# Mutations in a nanobody designed against a leucine-rich repeat protein

The target was a Pirellulaceae protein sequence with two leucine-rich repeats, possibly one domain of a larger protein.

Target sequence: MPKEPDPVEIVEFLKSQGVHIRMRKSGQVHTLDFSDCDWKPDDHSIHQLEVLQNLEVLNCEQAPLTDAAVESILRHSGVKLLTLSGTGLSTEAIKRLRQNLIGCRIIA

Starting nanobody, numbered sequentially along the chain: EVQLVESGGGLVQPGGSLTLSCAASGSPVSKLLMAWYRQAPGKKRELVAGIAIRGNTKYMDSVKGRFTISRDNAKNSVYLQMNSLRAEDTAVYYCTAFDFSEYTPDVKEYWGQGTLVTVSS

In silico complex, binder last:
């Protein structure tokens, strides 16, 4: 399948905030790691990140996410490593993610 | 308490088809994340296909378009339709179930005994 790069505006914004990003050769984001970054995504930001097409590693440690973020996270069906420690997600929200992200290791 | 029994493996020529079946007992398949894994000689076990509780599916790249996972809640069974089989698909195929219904750090995993698929001319 031909692959289009992720939107430059989103990638440049994330870089400007100091987010640790690994890019695929296609121009798609492979890894987003917010753990050492002062800027943390909230539910609104996570919704905006749904435009990322082929995300594999997502570390949202300590991010101010609530259960409202679950459907946005589930849009990243290819995620293989998801870190949600220290977020506001309930145990039921984590259970829903585990039940619906096939092949994904979730650290909560 | 979940038990999984696979069937449908066998010897098939390249280009052929097989349907693997997995009959579950002890829990409804509708409450489990169900998957097929395979292990070829000398290789690590790898995810082939999965079907999540809400019905979404995932396939490894090399089988996408050739294999289809499906679930029949009434028969409490999961199937893997394998078309356009290749020699590289030769492996023991395992039905697996992941039970996340309890809140614990440990997920309960259940594995069948495996069914051998051999693709050779």

All structures and effects on binding were computational predictions, not measurements.

1. P105A replaced a CDR3 proline whose contacts were unknown, because the starting nanobody could not be placed reliably on the target. In this binder, the mutation did not appreciably alter predicted binding, and the starting design remained the incumbent. Placement stayed uncertain, suggesting that relaxing the backbone here was not enough by itself.

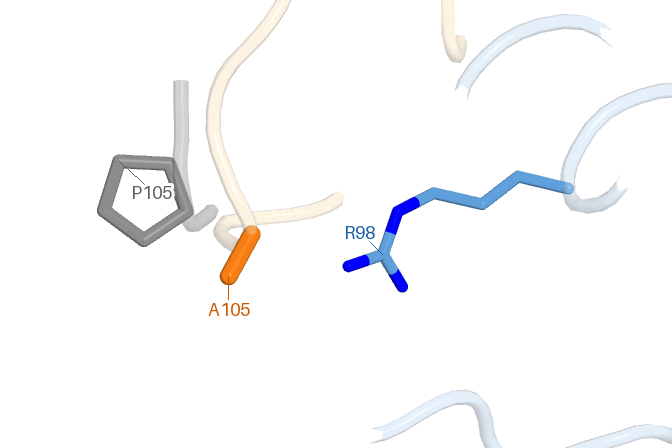
P105A near target R98, with the old side chain gray, the new one orange and target residues blue. The close-ups each come from a single predicted structure, whose polar contacts are dashed; only those that persist from model to model count as bonds in the text.

2. L33I in CDR1 and S101R in CDR3 changed two residues with no established partners. Compared with the incumbent, the pair was predicted to reduce affinity and was dropped. No dependable binding geometry emerged to show whether the shifted branch point or the added positive charge was responsible.

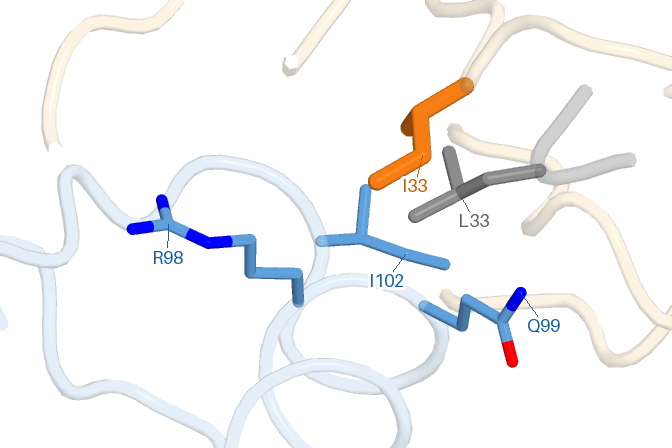
L33I with target R98, Q99 and I102.

3. The next round combined A52V and K58R in CDR2, where the original contacts were likewise unresolved. The combination tended to worsen modelled binding and was set aside. Both side chains grew, so crowding was possible, but the complex was too uncertain to confirm it.

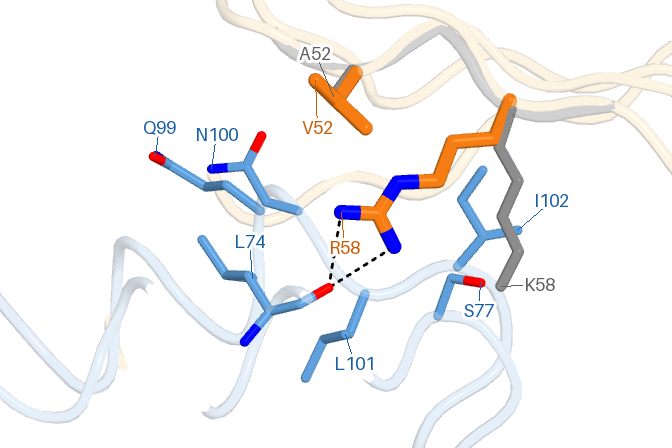
K58R and A52V with target L74, S77, Q99, N100, L101 and I102, the old binder overlaid on the new pose.

4. I53N and K58D made one CDR2 residue polar and reversed the charge of another, neither having known contacts. The pair was likely a setback for computed binding and was not kept. With the orientation still undefined, the loss of a hydrophobic side chain could not be separated from the charge reversal.

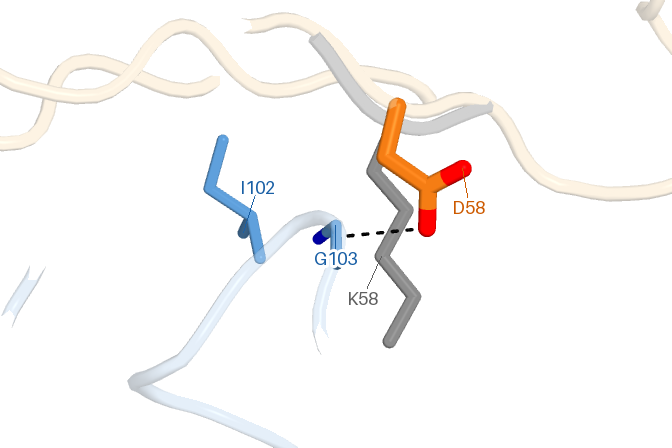
K58D with target I102 and G103, the old binder overlaid on the new pose.

5. K58N exchanged the same lysine, its partners still unknown, for a shorter, neutral amide. Relative to the incumbent, the variant was expected to bind worse and was discarded. It yielded no trustworthy contacts, but this single change suggested that length, positive charge or both mattered at binder position 58.

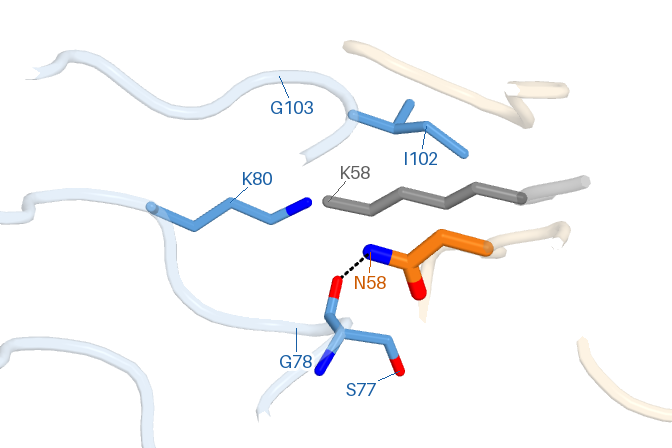
K58N with target S77, G78, K80, I102 and G103.

6. F98R put arginine in place of a CDR3 phenylalanine with no assigned contacts. In this binder, the mutation left predicted binding about the same, and the starting design stayed in place. The complex remained unresolved, offering no explanation for the tolerance of such different side chains.

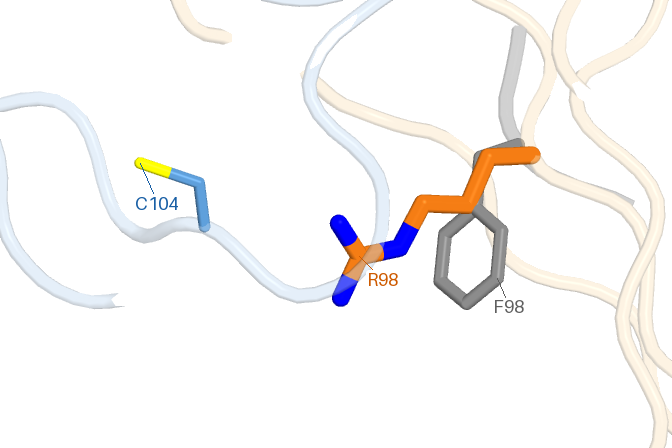
F98R with target C104.

7. F98R returned alongside Y103G, removing two CDR3 aromatic rings whose surroundings were uncertain. Compared with the incumbent, the pair was predicted to enhance affinity, and both mutations were carried forward. The nanobody now had a well-defined position, with binder R98 grazing target C104 and binder G103 making no persistent contact. Since F98R alone had been neutral, the gain apparently required Y103G, alone or in combination. Glycine may have removed an obstruction or let the loop bend differently.

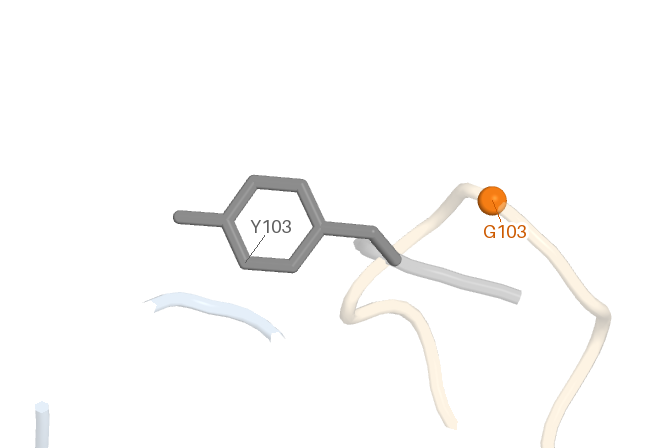
Y103G, the old binder overlaid on the new pose, with no target residue close enough to draw.

8. G50H, I53L and S101K were introduced together. Binder G50 had lightly touched target I102, and binder S101 had brushed target K95. Binder I53 had rested against target Q99, their backbones joined by a hydrogen bond. The set tended to worsen modelled binding greatly and was rejected. The defined pose disappeared. Histidine may have crowded target I102, or lysine may have been repelled by target K95, but no mutation was isolated.

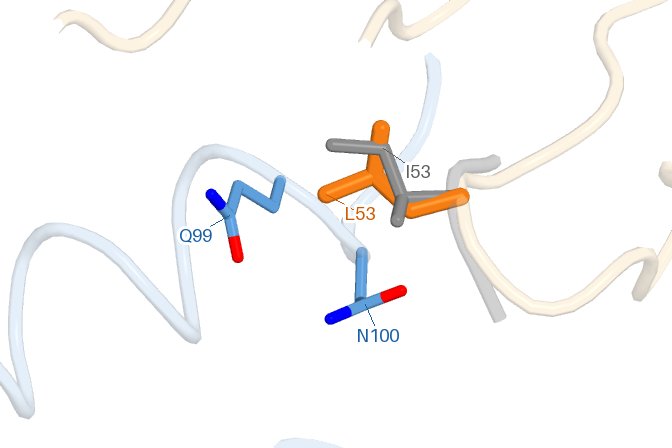
I53L with target Q99 and N100, the variant overlaid on the earlier design's pose.

9. A52V, this time alone, enlarged a CDR2 alanine that had nestled against target N100 and I102. It was likely a major setback for predicted binding, and alanine was retained. The variant could no longer be placed with confidence. Valine's two extra methyl groups probably did not fit where the loop met the target, which was also consistent with round 3.

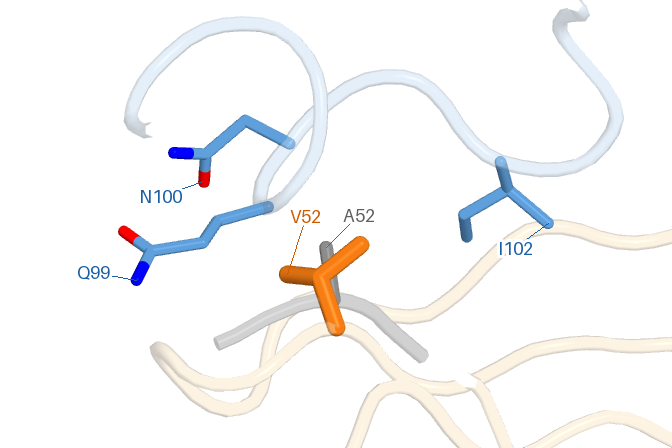
A52V with target Q99, N100 and I102.

10. N56I in CDR2 was paired with F100W in CDR3. The asparagine had hydrogen-bonded to the backbone of target N100, while the phenylalanine had lain against target K95, R98 and Q99. Relative to the incumbent, the variant was expected to bind far worse and was dropped. Its contacts could not be assigned. Isoleucine cannot form a side-chain hydrogen bond, and tryptophan may have been too large for the site on the target helix, so either could have contributed.

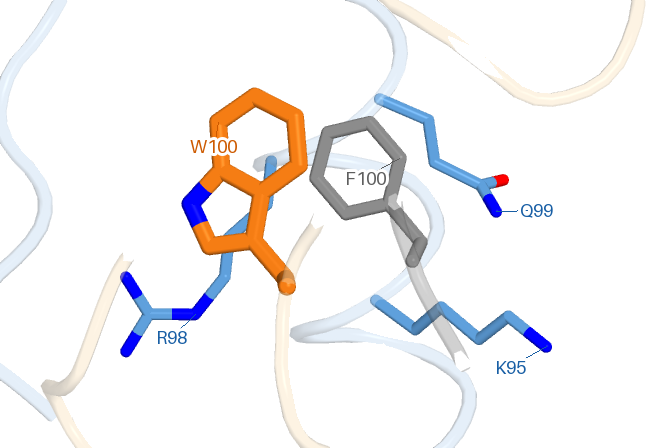
F100W with target K95, R98 and Q99.

11. I53L and E102K changed the isoleucine that had packed and hydrogen-bonded with target Q99 and a CDR3 glutamate that had just reached target K95. In this binder, they made little difference to computed binding and were not adopted. Leucine still lay against target Q99, but without the backbone bond, and lysine found no lasting partner. Framework L47 also lost its contact with target I102. These losses did not explain the neutral result, although the negative charge at binder position 102 appeared dispensable.

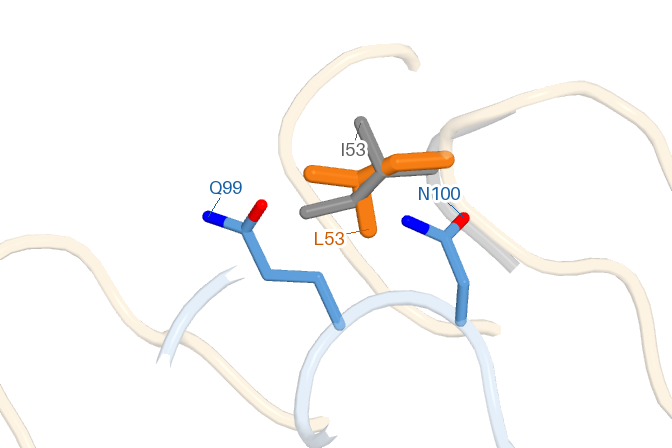
I53L with target Q99 and N100.

12. K58R alone replaced a lysine that had leaned on target I102 and hydrogen-bonded to its backbone. The mutation was predicted to preserve affinity, and the incumbent stood. Arginine kept both interactions, added a hydrogen bond to the backbone of target G78, and packed against target G78 and K80. Repulsion from the nearby positive charge of target K80 may have cancelled those gains.

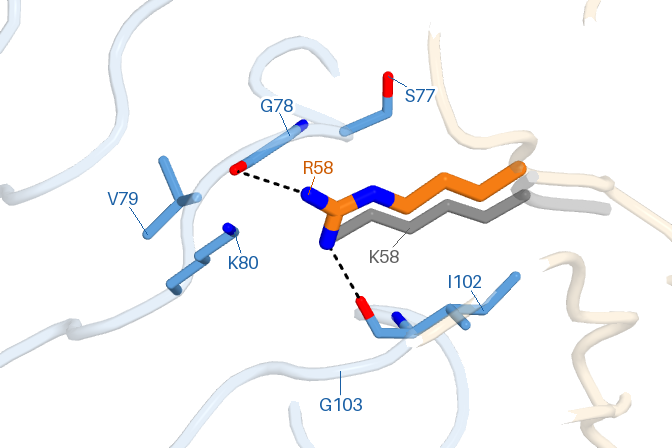
K58R with target S77, G78, V79, K80, I102 and G103.

13. Next came E102W, at the glutamate in marginal contact with target K95. It tended to worsen modelled binding sharply and was rejected. No reliable pose remained, and so slight an original contact could not account for the drop. Because lysine had been tolerated in round 11, the bulky ring was a likelier cause than the lost charge, perhaps through a change in CDR3 shape.

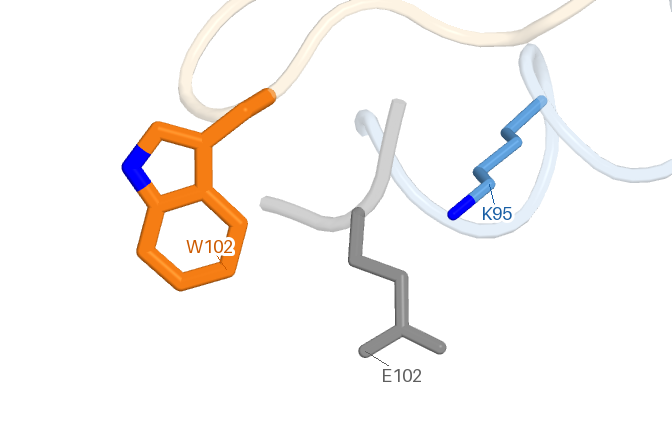
E102W with target K95, the variant overlaid on the earlier design's pose.

14. R54G and R98Y removed two binder arginines. The first, in CDR2, had formed a salt bridge with target E71 while lying near the like-charged target R96. It had also packed against target N100 and bonded to it through the binder backbone. The second had only skimmed target C104. The pair was likely a setback for predicted binding and was not kept. The pose became uncertain. Glycine may have cost packing and loosened CDR2, but an effect of tyrosine could not be excluded.

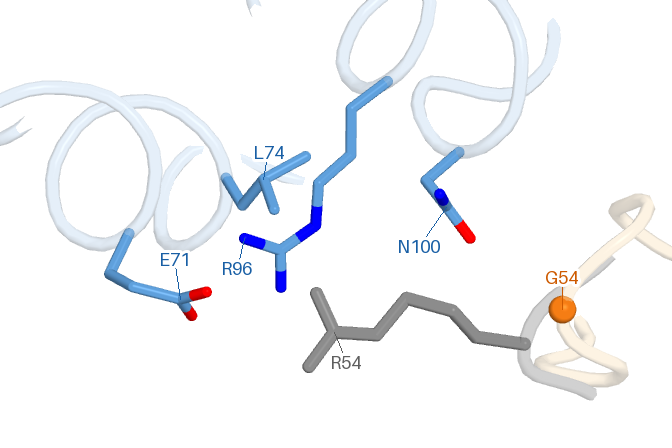
R54G with target E71, L74, R96 and N100.

15. R54E reversed the charge of that CDR2 arginine beside target E71, R96 and N100. Relative to the incumbent, the variant was expected to bind far better, and it became the new incumbent. Glutamate gave up the bridge to target E71 and formed one with target R96. It kept the packing and backbone hydrogen bond to target N100 and added another hydrogen bond to that residue. The gain probably came from turning a repulsion into an attraction while extending the polar contacts.

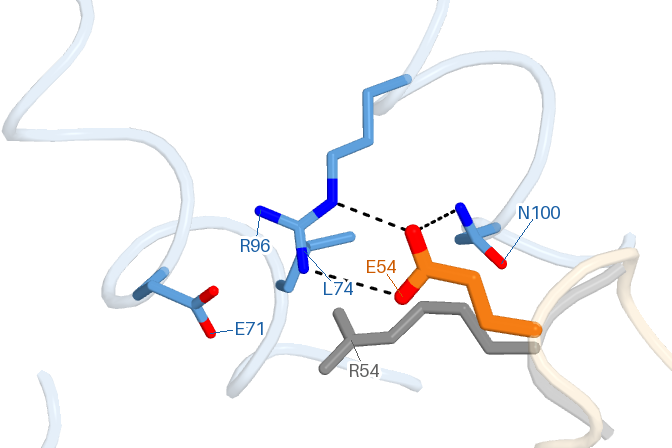
R54E with target E71, L74, R96 and N100.

16. I51L, E54Y and K58R altered three CDR2 positions. Binder I51 had grazed target I102, binder E54 had engaged target R96 and N100, and binder K58 had packed and hydrogen-bonded with target I102. In this binder, the combination greatly reduced computed binding and was discarded. No credible placement survived. Loss of the glutamate's salt bridge was a plausible cause, particularly as K58R alone had been neutral, but E54Y was not tested separately.

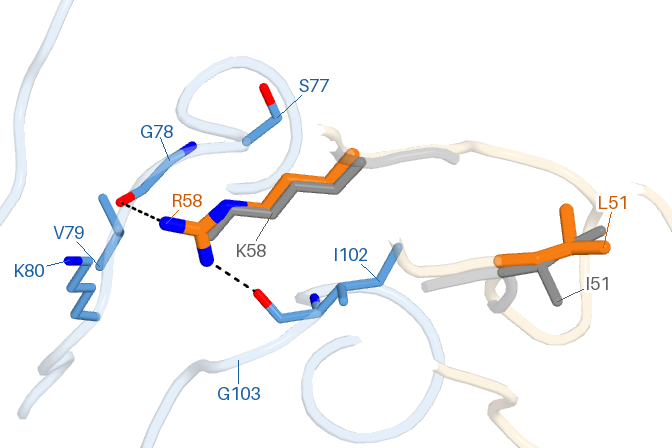
K58R and I51L with target S77, G78, V79, K80, I102 and G103.

17. D99K, T104A and P105A changed three CDR3 residues that had made no consistent contact with the target. Compared with the incumbent, they were predicted to enhance affinity, and all three were carried forward. Binder A104 settled against target T91 and I94, and its backbone hydrogen-bonded to target R98. Binder A105 brushed that same arginine, binder K99 remained without a steady partner, and the backbone of binder S101 gained a hydrogen bond to target K95. The loop seemed to fit the target helix more closely, although no single mutation could be credited.

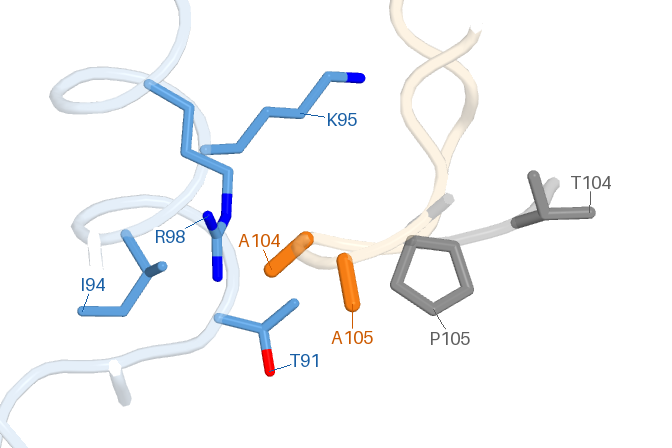
T104A and P105A with target T91, I94, K95 and R98, the old binder overlaid on the new pose.

18. S101G and A105S replaced the serine whose backbone had bonded to target K95 and the alanine that had lightly touched target R98. The pair tended to improve modelled binding and was kept. Glycine preserved the hydrogen bond and serine the slight touch, so the contacts did not explain the gain. Greater backbone freedom or a more polar loop surface may have helped.

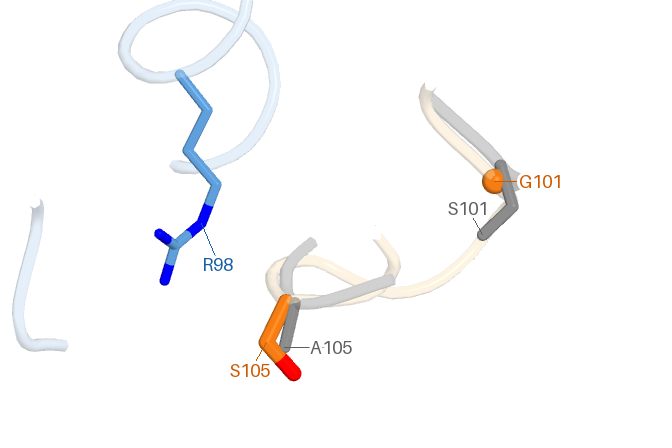
S101G and A105S with target R98.

The design from round 18 was the best overall and was predicted to bind far better than the start, through a confidently modelled interface. It carried R54E, F98R, D99K, S101G, Y103G, T104A and P105S.

Final nanobody: EVQLVESGGGLVQPGGSLTLSCAASGSPVSKLLMAWYRQAPGKKRELVAGIAIEGNTKYMDSVKGRFTISRDNAKNSVYLQMNSLRAEDTAVYYCTARKFGEGASDVKEYWGQGTLVTVSS

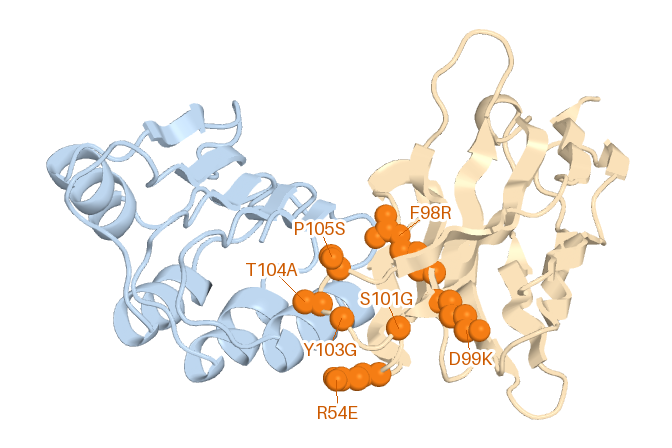
The whole final complex, with the target pale blue, the binder pale orange and side chains that differ from the start as orange spheres.

The predictions favored a binder whose CDR2 fitted closely around target Q99, N100 and I102. The clearest preferences were glutamate at binder position 54, facing target R96, and a side chain as small as alanine at 52. A long, positive residue suited binder position 58, where lysine ultimately bonded to the backbones of target S77 and I102. Binder I53 and N56 added hydrogen bonds to the target backbone, the hydrophobic binder residues L33 and L47 covered target I102, and framework D61 formed a salt bridge with target K3.

In CDR3, the predictions favored binder F100 against target R98 and Q99, followed by small residues at binder positions 101, 103, 104 and 105, with the loop backbone bonding to target K95 and R98. That evidence came mostly from combined mutations. The predictions argued against valine at binder position 52, asparagine at 58 and tryptophan at 102. Less certainly, since other mutations accompanied them, they also disfavored added bulk at binder positions 50 and 100, positive charge at 101, and loss of the side-chain bonds at 54 and 56.